# Mutations in a minibinder for a STAS/SEC14 domain protein

A single target tryptophan, touched by both helices of the starting binder, was the most distinctive feature of the modelled site. The target was a STAS/SEC14 domain-containing protein from Celeribacter baekdonensis, and the binder was 64 residues long. All structures and outcomes were computed rather than measured, with each effect judged by how a predicted interface scored.

Target sequence: MIRIDTLNDTALAVTLEGNITSDDIKVVETALEPMLQRPAPYGLMVDLTGFSDFTAGALFEDFRYEMSLIRRWNEFHHMSIVTDRNWVGTWVGMIQPLFPKIEIKLFGPDQRAEARAFAASVTSAPVT

Starting binder sequence: QPPLGIIGAIAIVQRILDKNPGLSPEEEERVVKENARRFMEIVLEYRRRFEEEEEEEEEEEEEQ

A model of the two together, with the target as the first chain:
């Protein structure tokens, strides 16, 4: 299951729960379409703490959709990732050079309010 | 070889690590980094194809 929360006109929060299917990925696609018709930039929060696995169909649909947007990824200026797994930070750190215009921040499960705020504020960095 | 989007790539790593909780820190890092490299290769390939085959827009040189 995927839950969508609209943060504002240019920012969404996406929460992954349990076993993710291709239909769940299509929920994300449908939610993003109106936002992507607005002027950039955008913010996105992805909560990875609650998902168990992806079906083969979900993996394919995720790939297809993400690659269909490959020229628009730099329009997402703020991306929050909620995780309690340290290896996600290693993964993000390796791929970050491909997305120099995207500021990606990781947040713990006790920092969801901060993660939502960062995604919603696509024009400023949080104070630390 | 399964196709890898950002979220799908993370999902595959999570599956491997959850099914193998006894991996050493070195083995975990190898799994993570190998997945990341493959994802990066896919992204770079798709960016190259879109520049050359479907859009054909930047035939212009940046000469000034």
């Amino acid at each position: 299951m995927i839950r969508i929360d609209t943060l504002n006109d240019t920012a969404l929060a996406v929460t992954l729960e349990g076993n993710i299917t291709s239909d769940d990925i299509k929920v994300v696609e449908t939610a993003l379409e109106p936002m992507l018709q607005r002027p950039a930039p955008y913010g996105l929060m992805v909560d990875l703490t609650g998902f168990s696995d992806f079906t083969a169909g979900a993996l394919f649909e995720d790939f297809r959709y993400e690659m269909s947007l490959i020229r628009r990824w730099n329009e997402f200026h703020h991306m929050s990732i909620v995780t309690d797994r340290n290896w996600v930070g290693t993964w993000v750190g390796m791929i970050q050079p491909l997305f120099p215009k995207i500021e990606i921040k990781l947040f713990g499960p006790d920092q969801r309010a901060e993660a939502r705020a960062f995604a919603a504020s696509v024009t400023s960095a949080p104070v630390t | 070889q399964p196709p890898l989007g950002i979220i799908g790539a993370i999902a595959i790593v999570q599956r491997i690590l959850d099914k193998n909780p006894g991996l050493s820190p070195e083995e975990e890092e190898r799994v993570v980094k190998e997945n990341a490299r493959r994802f990066m290769e896919i992204v770079l390939e798709y960016r190259r194809r879109f520049e050359e085959e479907e859009e054909e827009e930047e035939e212009e040189e940046e000469e000034q």

That tryptophan, W91, lay in a hydrophobic patch with target W87, M94, I95 and L98. The binder's first helix also reached target D53, D62, E66 and R85. Each round mutated the working design, the best binder found up to that point.

## Round 1: K33R/M40K

On the binder's second helix, K33 had touched target T90 and M94, while M40 lay against M94, I95 and L98. The double mutant scored below the starting design. R33 lost T90 and K40 lost M94. A charge on this hydrophobic patch may have been unfavorable, but the two mutations were not separated.

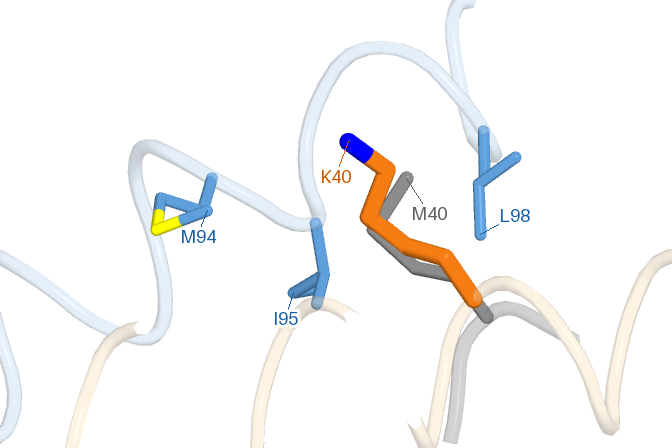
M40K with target M94, I95 and L98, showing the old side chain in gray, the new one in orange and target residues in blue. Throughout, dashed lines are the polar contacts of just the one model drawn; some don't hold up in repeat predictions, and the text doesn't count them.

## Round 2: D18R

D18, on the binder's first helix, had formed a salt bridge with target R85. Arginine here scored below the working design. It hydrogen-bonded to the backbone of target S52 instead, which probably did not make up for replacing an attractive charge pair with like charges.

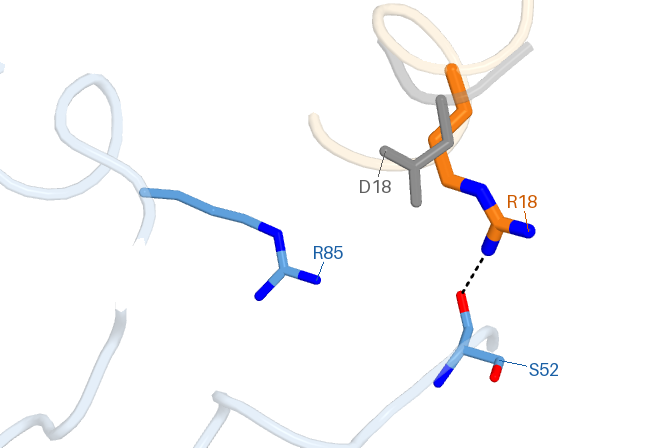
D18R with target S52 and R85.

## Round 3: Q14F

Binder Q14, also on the first helix, had rested against target F51, R85 and W87 and hydrogen-bonded to the F51 backbone. The mutant scored below the working design. Phenylalanine kept those neighbors but could not make the bond, a likely cost. Several packing contacts elsewhere also disappeared.

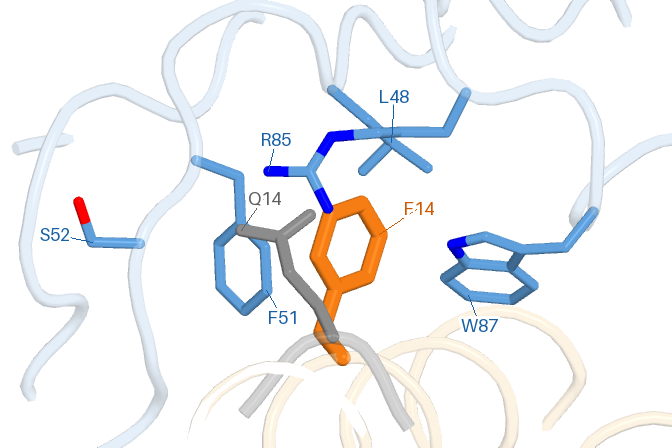
Q14F with target L48, F51, S52, R85 and W87.

## Round 4: I7L

Near the start of the first helix, binder I7 had packed against target F54 and bonded through its backbone to E66. Leucine scored above isoleucine and was carried forward. It kept both interactions, and binder Q14 gained a hydrogen bond to the target S52 backbone. Moving the side-chain branch away from the backbone may have eased the fit, although the nearly unchanged contacts did not establish this.

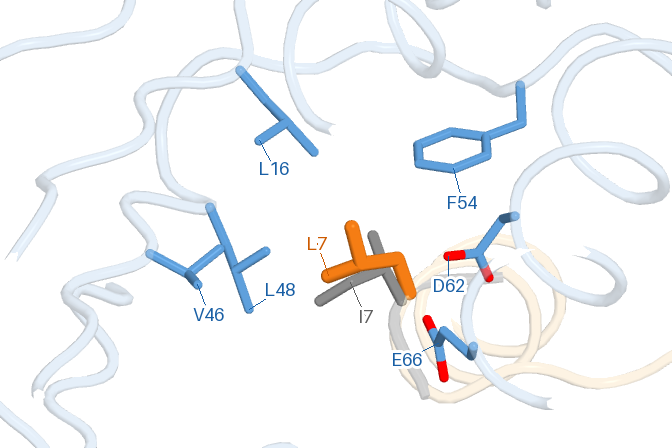
I7L with target V46, L48, F54, D62 and E66.

## Round 5: I6K/Y46K

Binder I6 had touched target E66 and W91, with a backbone hydrogen bond to E66. Binder Y46, on the second helix, had covered target F63 and M67. With both lysines, the design scored level with the working design and was not kept. K6 added a salt bridge to E66 and contact with F99, while K46 exchanged F63 for I70. Gains and losses may have cancelled, or both may have been small.

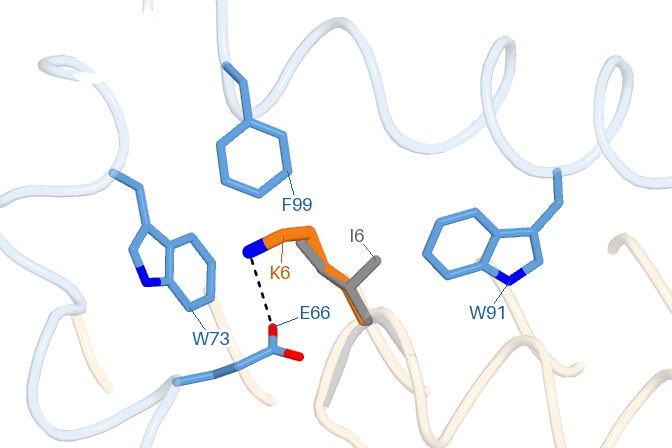
I6K with target E66, W73, W91 and F99.

## Round 6: Q14L

In the working design, binder Q14 hydrogen-bonded to target R85 and to the backbones of F51 and S52. Leucine scored far below it. The new side chain still met F51, R85 and W87, but all the hydrogen bonds were gone. Together with Q14F, this suggested that the polar amide mattered more than hydrophobic bulk.

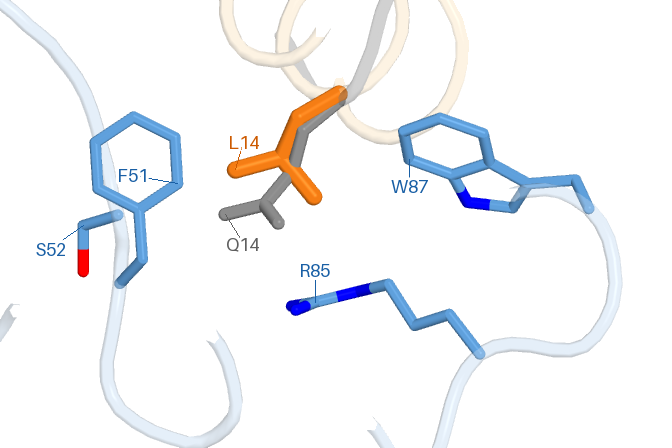
Q14L with target F51, S52, R85 and W87.

## Round 7: I6M/N35S

Binder I6 had lain against target E66 and W91, and N35, on the second helix, had hydrogen-bonded to W91. This pair scored above the working design and was adopted alongside I7L. M6 kept the backbone bond to E66 and the W91 contact while reaching M79 on a target strand, and S35 preserved the bond to W91. Flexible methionine may have fitted more deeply, with serine leaving it room, but neither mutation was tested alone.

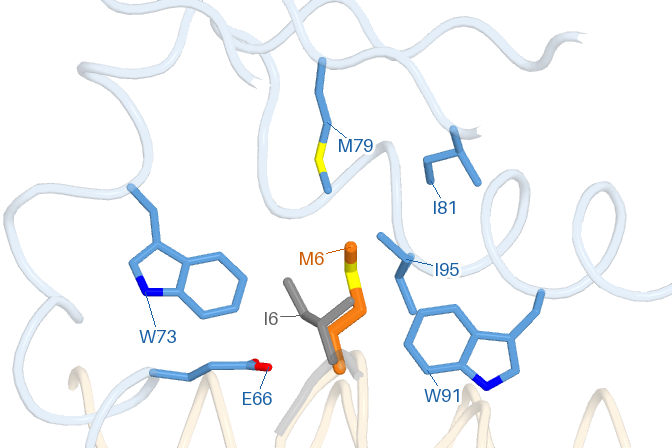
I6M with target E66, W73, M79, I81, W91 and I95.

## Round 8: I12D

I12, on the binder's first helix, had leaned on target L59. Aspartate scored about the same, so isoleucine stayed. D12 made no persistent contact with the target, implying that the L59 contact was peripheral and contributed little.

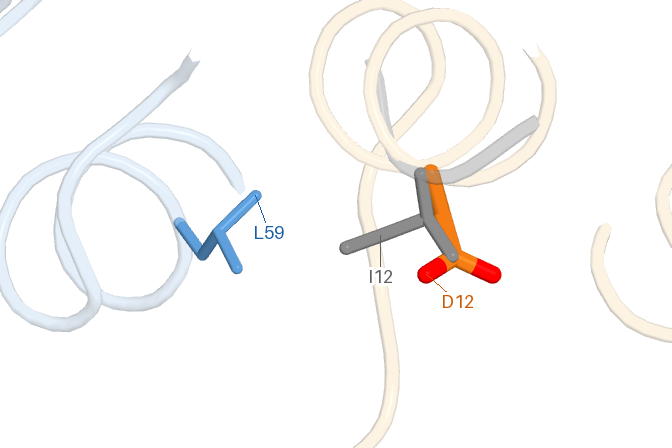
I12D with target L59.

## Round 9: P3V/M40H

P3, in the binder's opening loop, had touched target F63, and M40 had spanned M94, I95 and L98. The result scored below the working design. V3 retained F63, whereas H40 reached only L98. Poorer coverage of the hydrophobic patch was a possible cause, as was the loss of proline's rigidity.

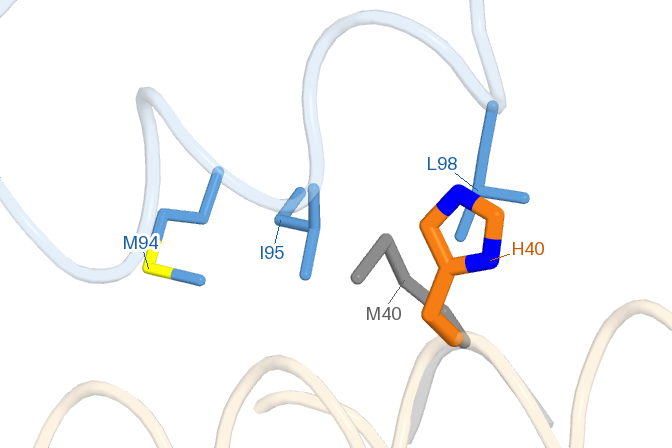
M40H with target M94, I95 and L98.

## Round 10: V13W/M40W

Binder V13 had sat against target W87, and M40 against M94, I95 and L98. The design with both tryptophans scored far below the working design. W13 still met W87, while W40 touched I95, P97 and L98 and bonded to the M94 backbone. Binder A36 lost W91 and V43 lost F99, suggesting that one or both large rings disturbed the close fit.

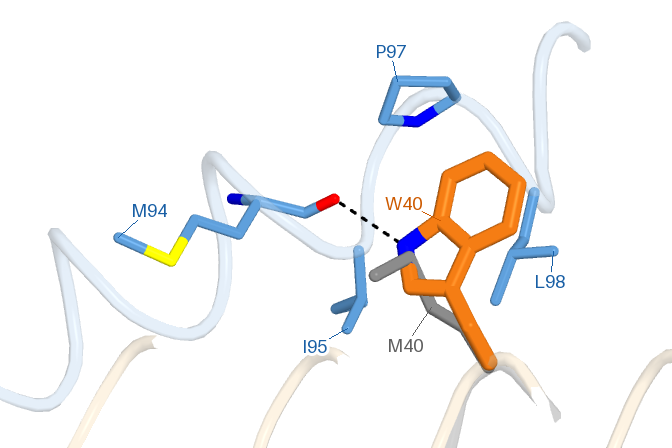
M40W with target M94, I95, P97 and L98.

## Round 11: L17F

L17, on the binder's first helix, had packed against target W87. The mutant scored on a par with the working design and was set aside. F17 touched the same tryptophan, apparently gaining nothing from its aromatic ring. Binder M6 lost target M79 without evident penalty, so that contact was probably not essential.

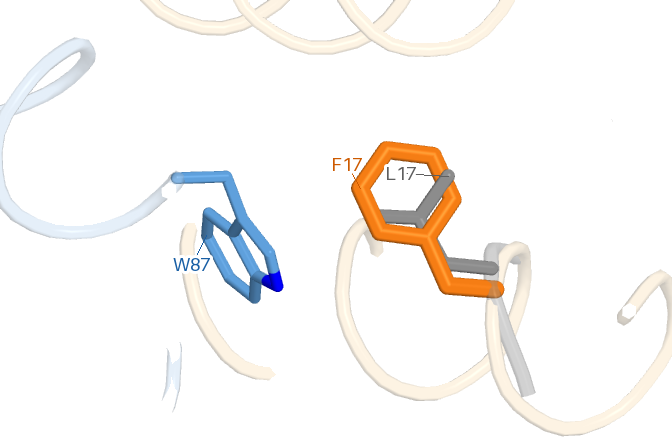
L17F with target W87.

## Round 12: L17F/Y46L

Binder L17 had contacted target W87, and binder Y46 had by now covered F63, M67 and I70. This combination scored neither clearly above nor below the working design, which was retained. F17 kept W87, and L46 kept M67 and I70 but lost F63. Since L17F alone was neutral, the tyrosine ring appeared dispensable.

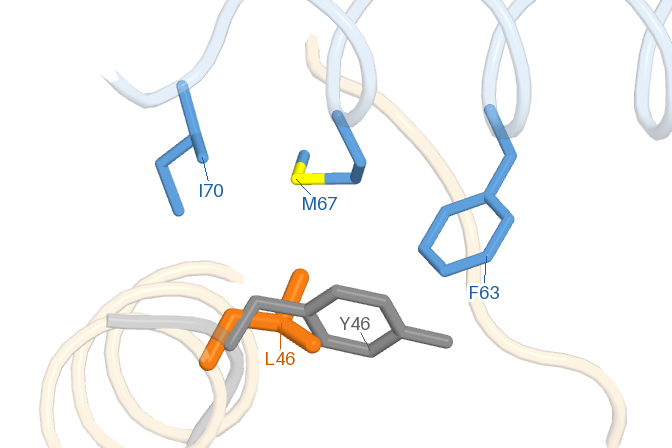
Y46L with target F63, M67 and I70.

## Round 13: E28H/M40Q

E28, on the binder's second helix, had only grazed target W87, while M40 contacted M94, I95 and L98. The pair scored much like the working design and was not adopted. H28 settled against W87, and Q40 kept L98 and bonded to the M94 backbone. Either new interaction might have offset the lost packing. Glutamine, uncharged and close to methionine in shape, may also have been a milder replacement than those tried earlier.

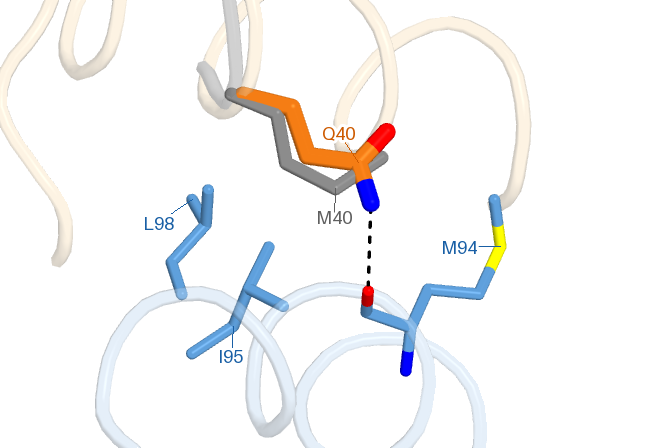
M40Q with target M94, I95 and L98.

## Round 14: L44K

L44, further along the binder's second helix, had touched target L98. Lysine scored about level with leucine and was not kept. It still reached L98, probably using its aliphatic stem while the charged tip remained in solvent.

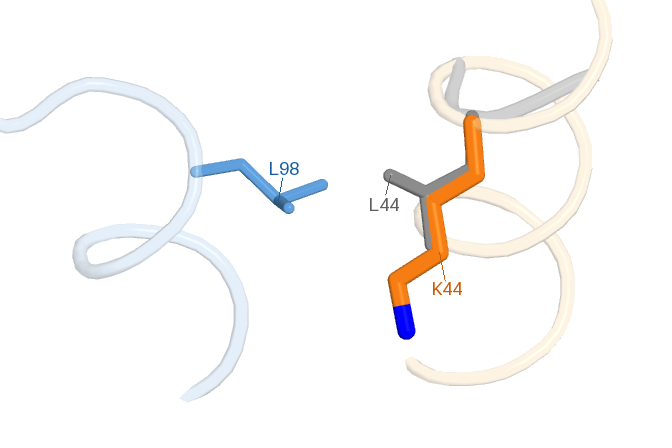
L44K with target L98.

## Round 15: G8P/D18Q

On the binder's first helix, G8 had made a backbone hydrogen bond to target D62, and D18 had paired with R85. These mutations scored far below the working design. P8 pressed against L59, D62 and F63 but, lacking a backbone NH, lost the bond. Q18 lost the salt bridge and only brushed target S52. Either loss could have contributed.

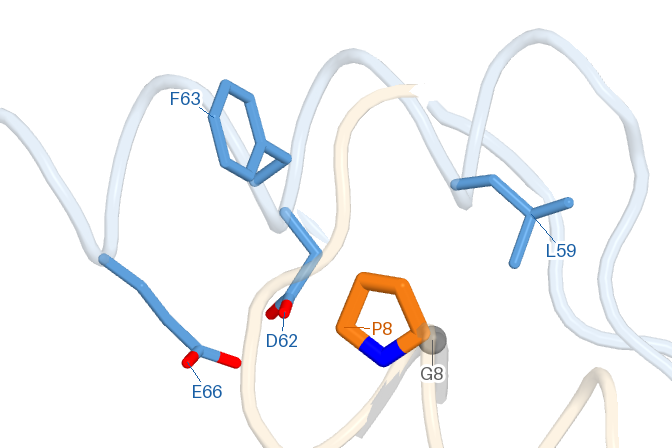
G8P with target L59, D62, F63 and E66.

## Round 16: I12L/L17E

Binder I12 had rested on target L59, and L17 on W87. The double mutant scored below the working design. L12 scarcely reached L59, and E17 stayed against W87, which binder Q14 no longer touched. Because even aspartate had been tolerated at position 12, the charge beside W87 was the likelier cause, though it was not isolated.

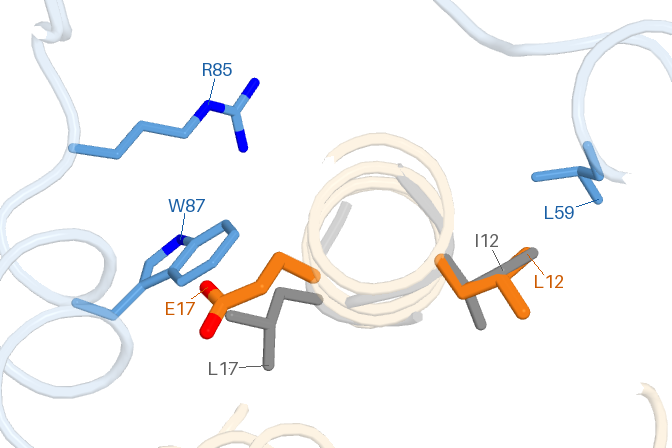
I12L/L17E with target L59, R85 and W87.

## Round 17: L7T

Binder L7 had packed against target F54 and bonded through its backbone to E66. Threonine scored far below leucine. The binder shifted on the target, leaving T7 against target V46 and removing the E66 bonds from binder positions 6 and 7, although binder G5 formed one instead. A small polar side chain probably could not anchor the helix as leucine or isoleucine had.

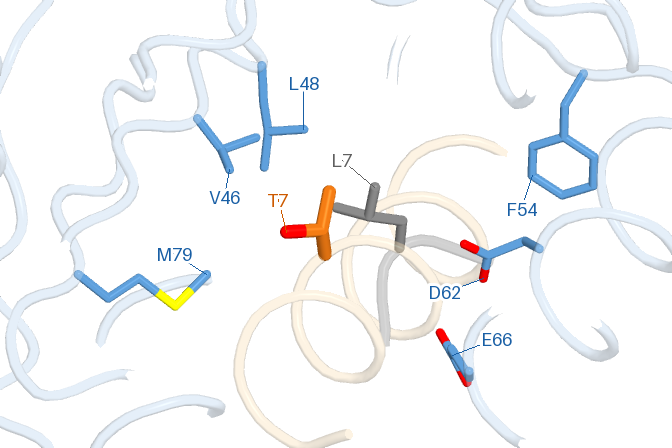
L7T with target V46, L48, F54, D62, E66 and M79.

## Round 18: V13T/V32Q

Binder V13 had touched target W87, and V32, on the second helix, had contacted W87, T90 and W91. The more polar pair scored below the working design. Both new residues kept W87, but Q32 lost T90 and W91. Weaker hydrophobic packing around the tryptophans was a plausible explanation, with each mutation's share unknown.

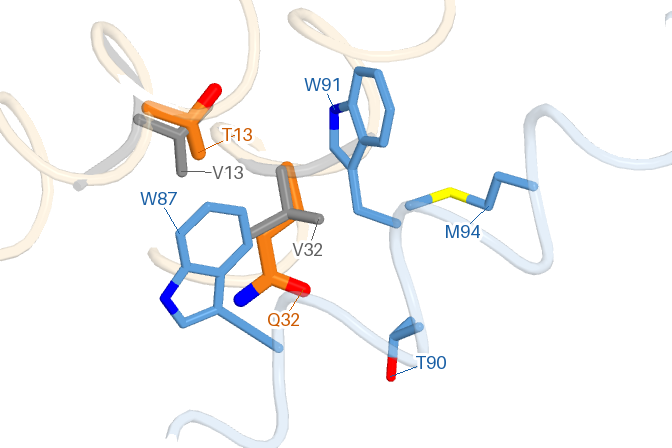
V13T/V32Q with target W87, T90, W91 and M94.

## The final design: I6M/I7L/N35S

The best design overall came from round 7 and included the round 4 mutation. It scored far above the starting design, and its interface was predicted with confidence.

Final binder sequence: QPPLGMLGAIAIVQRILDKNPGLSPEEEERVVKESARRFMEIVLEYRRRFEEEEEEEEEEEEEQ

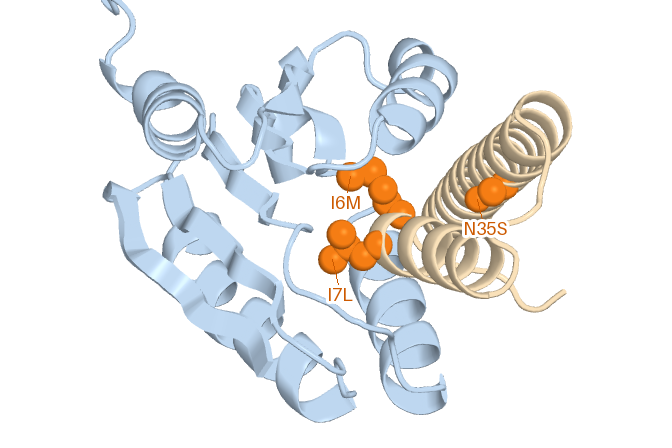
The final complex, with the target in pale blue, the binder in pale orange and side chains that differ from the start as orange spheres.

## What the predictions favored

On the binder's first helix, the predictions favored leucine at position 7 against target F54, glutamine at 14 bonding to the F51 backbone and R85, and aspartate at 18 opposite R85. Backbone NH groups at positions 6 to 8 met target E66 and D62. Methionine at 6 and serine at 35 were favored as a pair beside W91.

Around target W87 and W91, the best design kept valines at binder positions 13 and 32 and leucine at 17, where phenylalanine served equally well. Methionine at 40 covered M94, I95 and L98, and only glutamine, paired with E28H, matched it. Binder positions 12, 44 and 46 were more permissive. I10, R15 and F39 also sat in the interface but were never mutated.

The predictions argued against threonine at binder position 7, hydrophobic replacements at 14 and a positive charge at 18. Less certainly, because these came in pairs, they disfavored proline at 8, glutamate at 17, polar residues at 13 and 32, tryptophan at 13 and 40, and lysine or histidine at 40.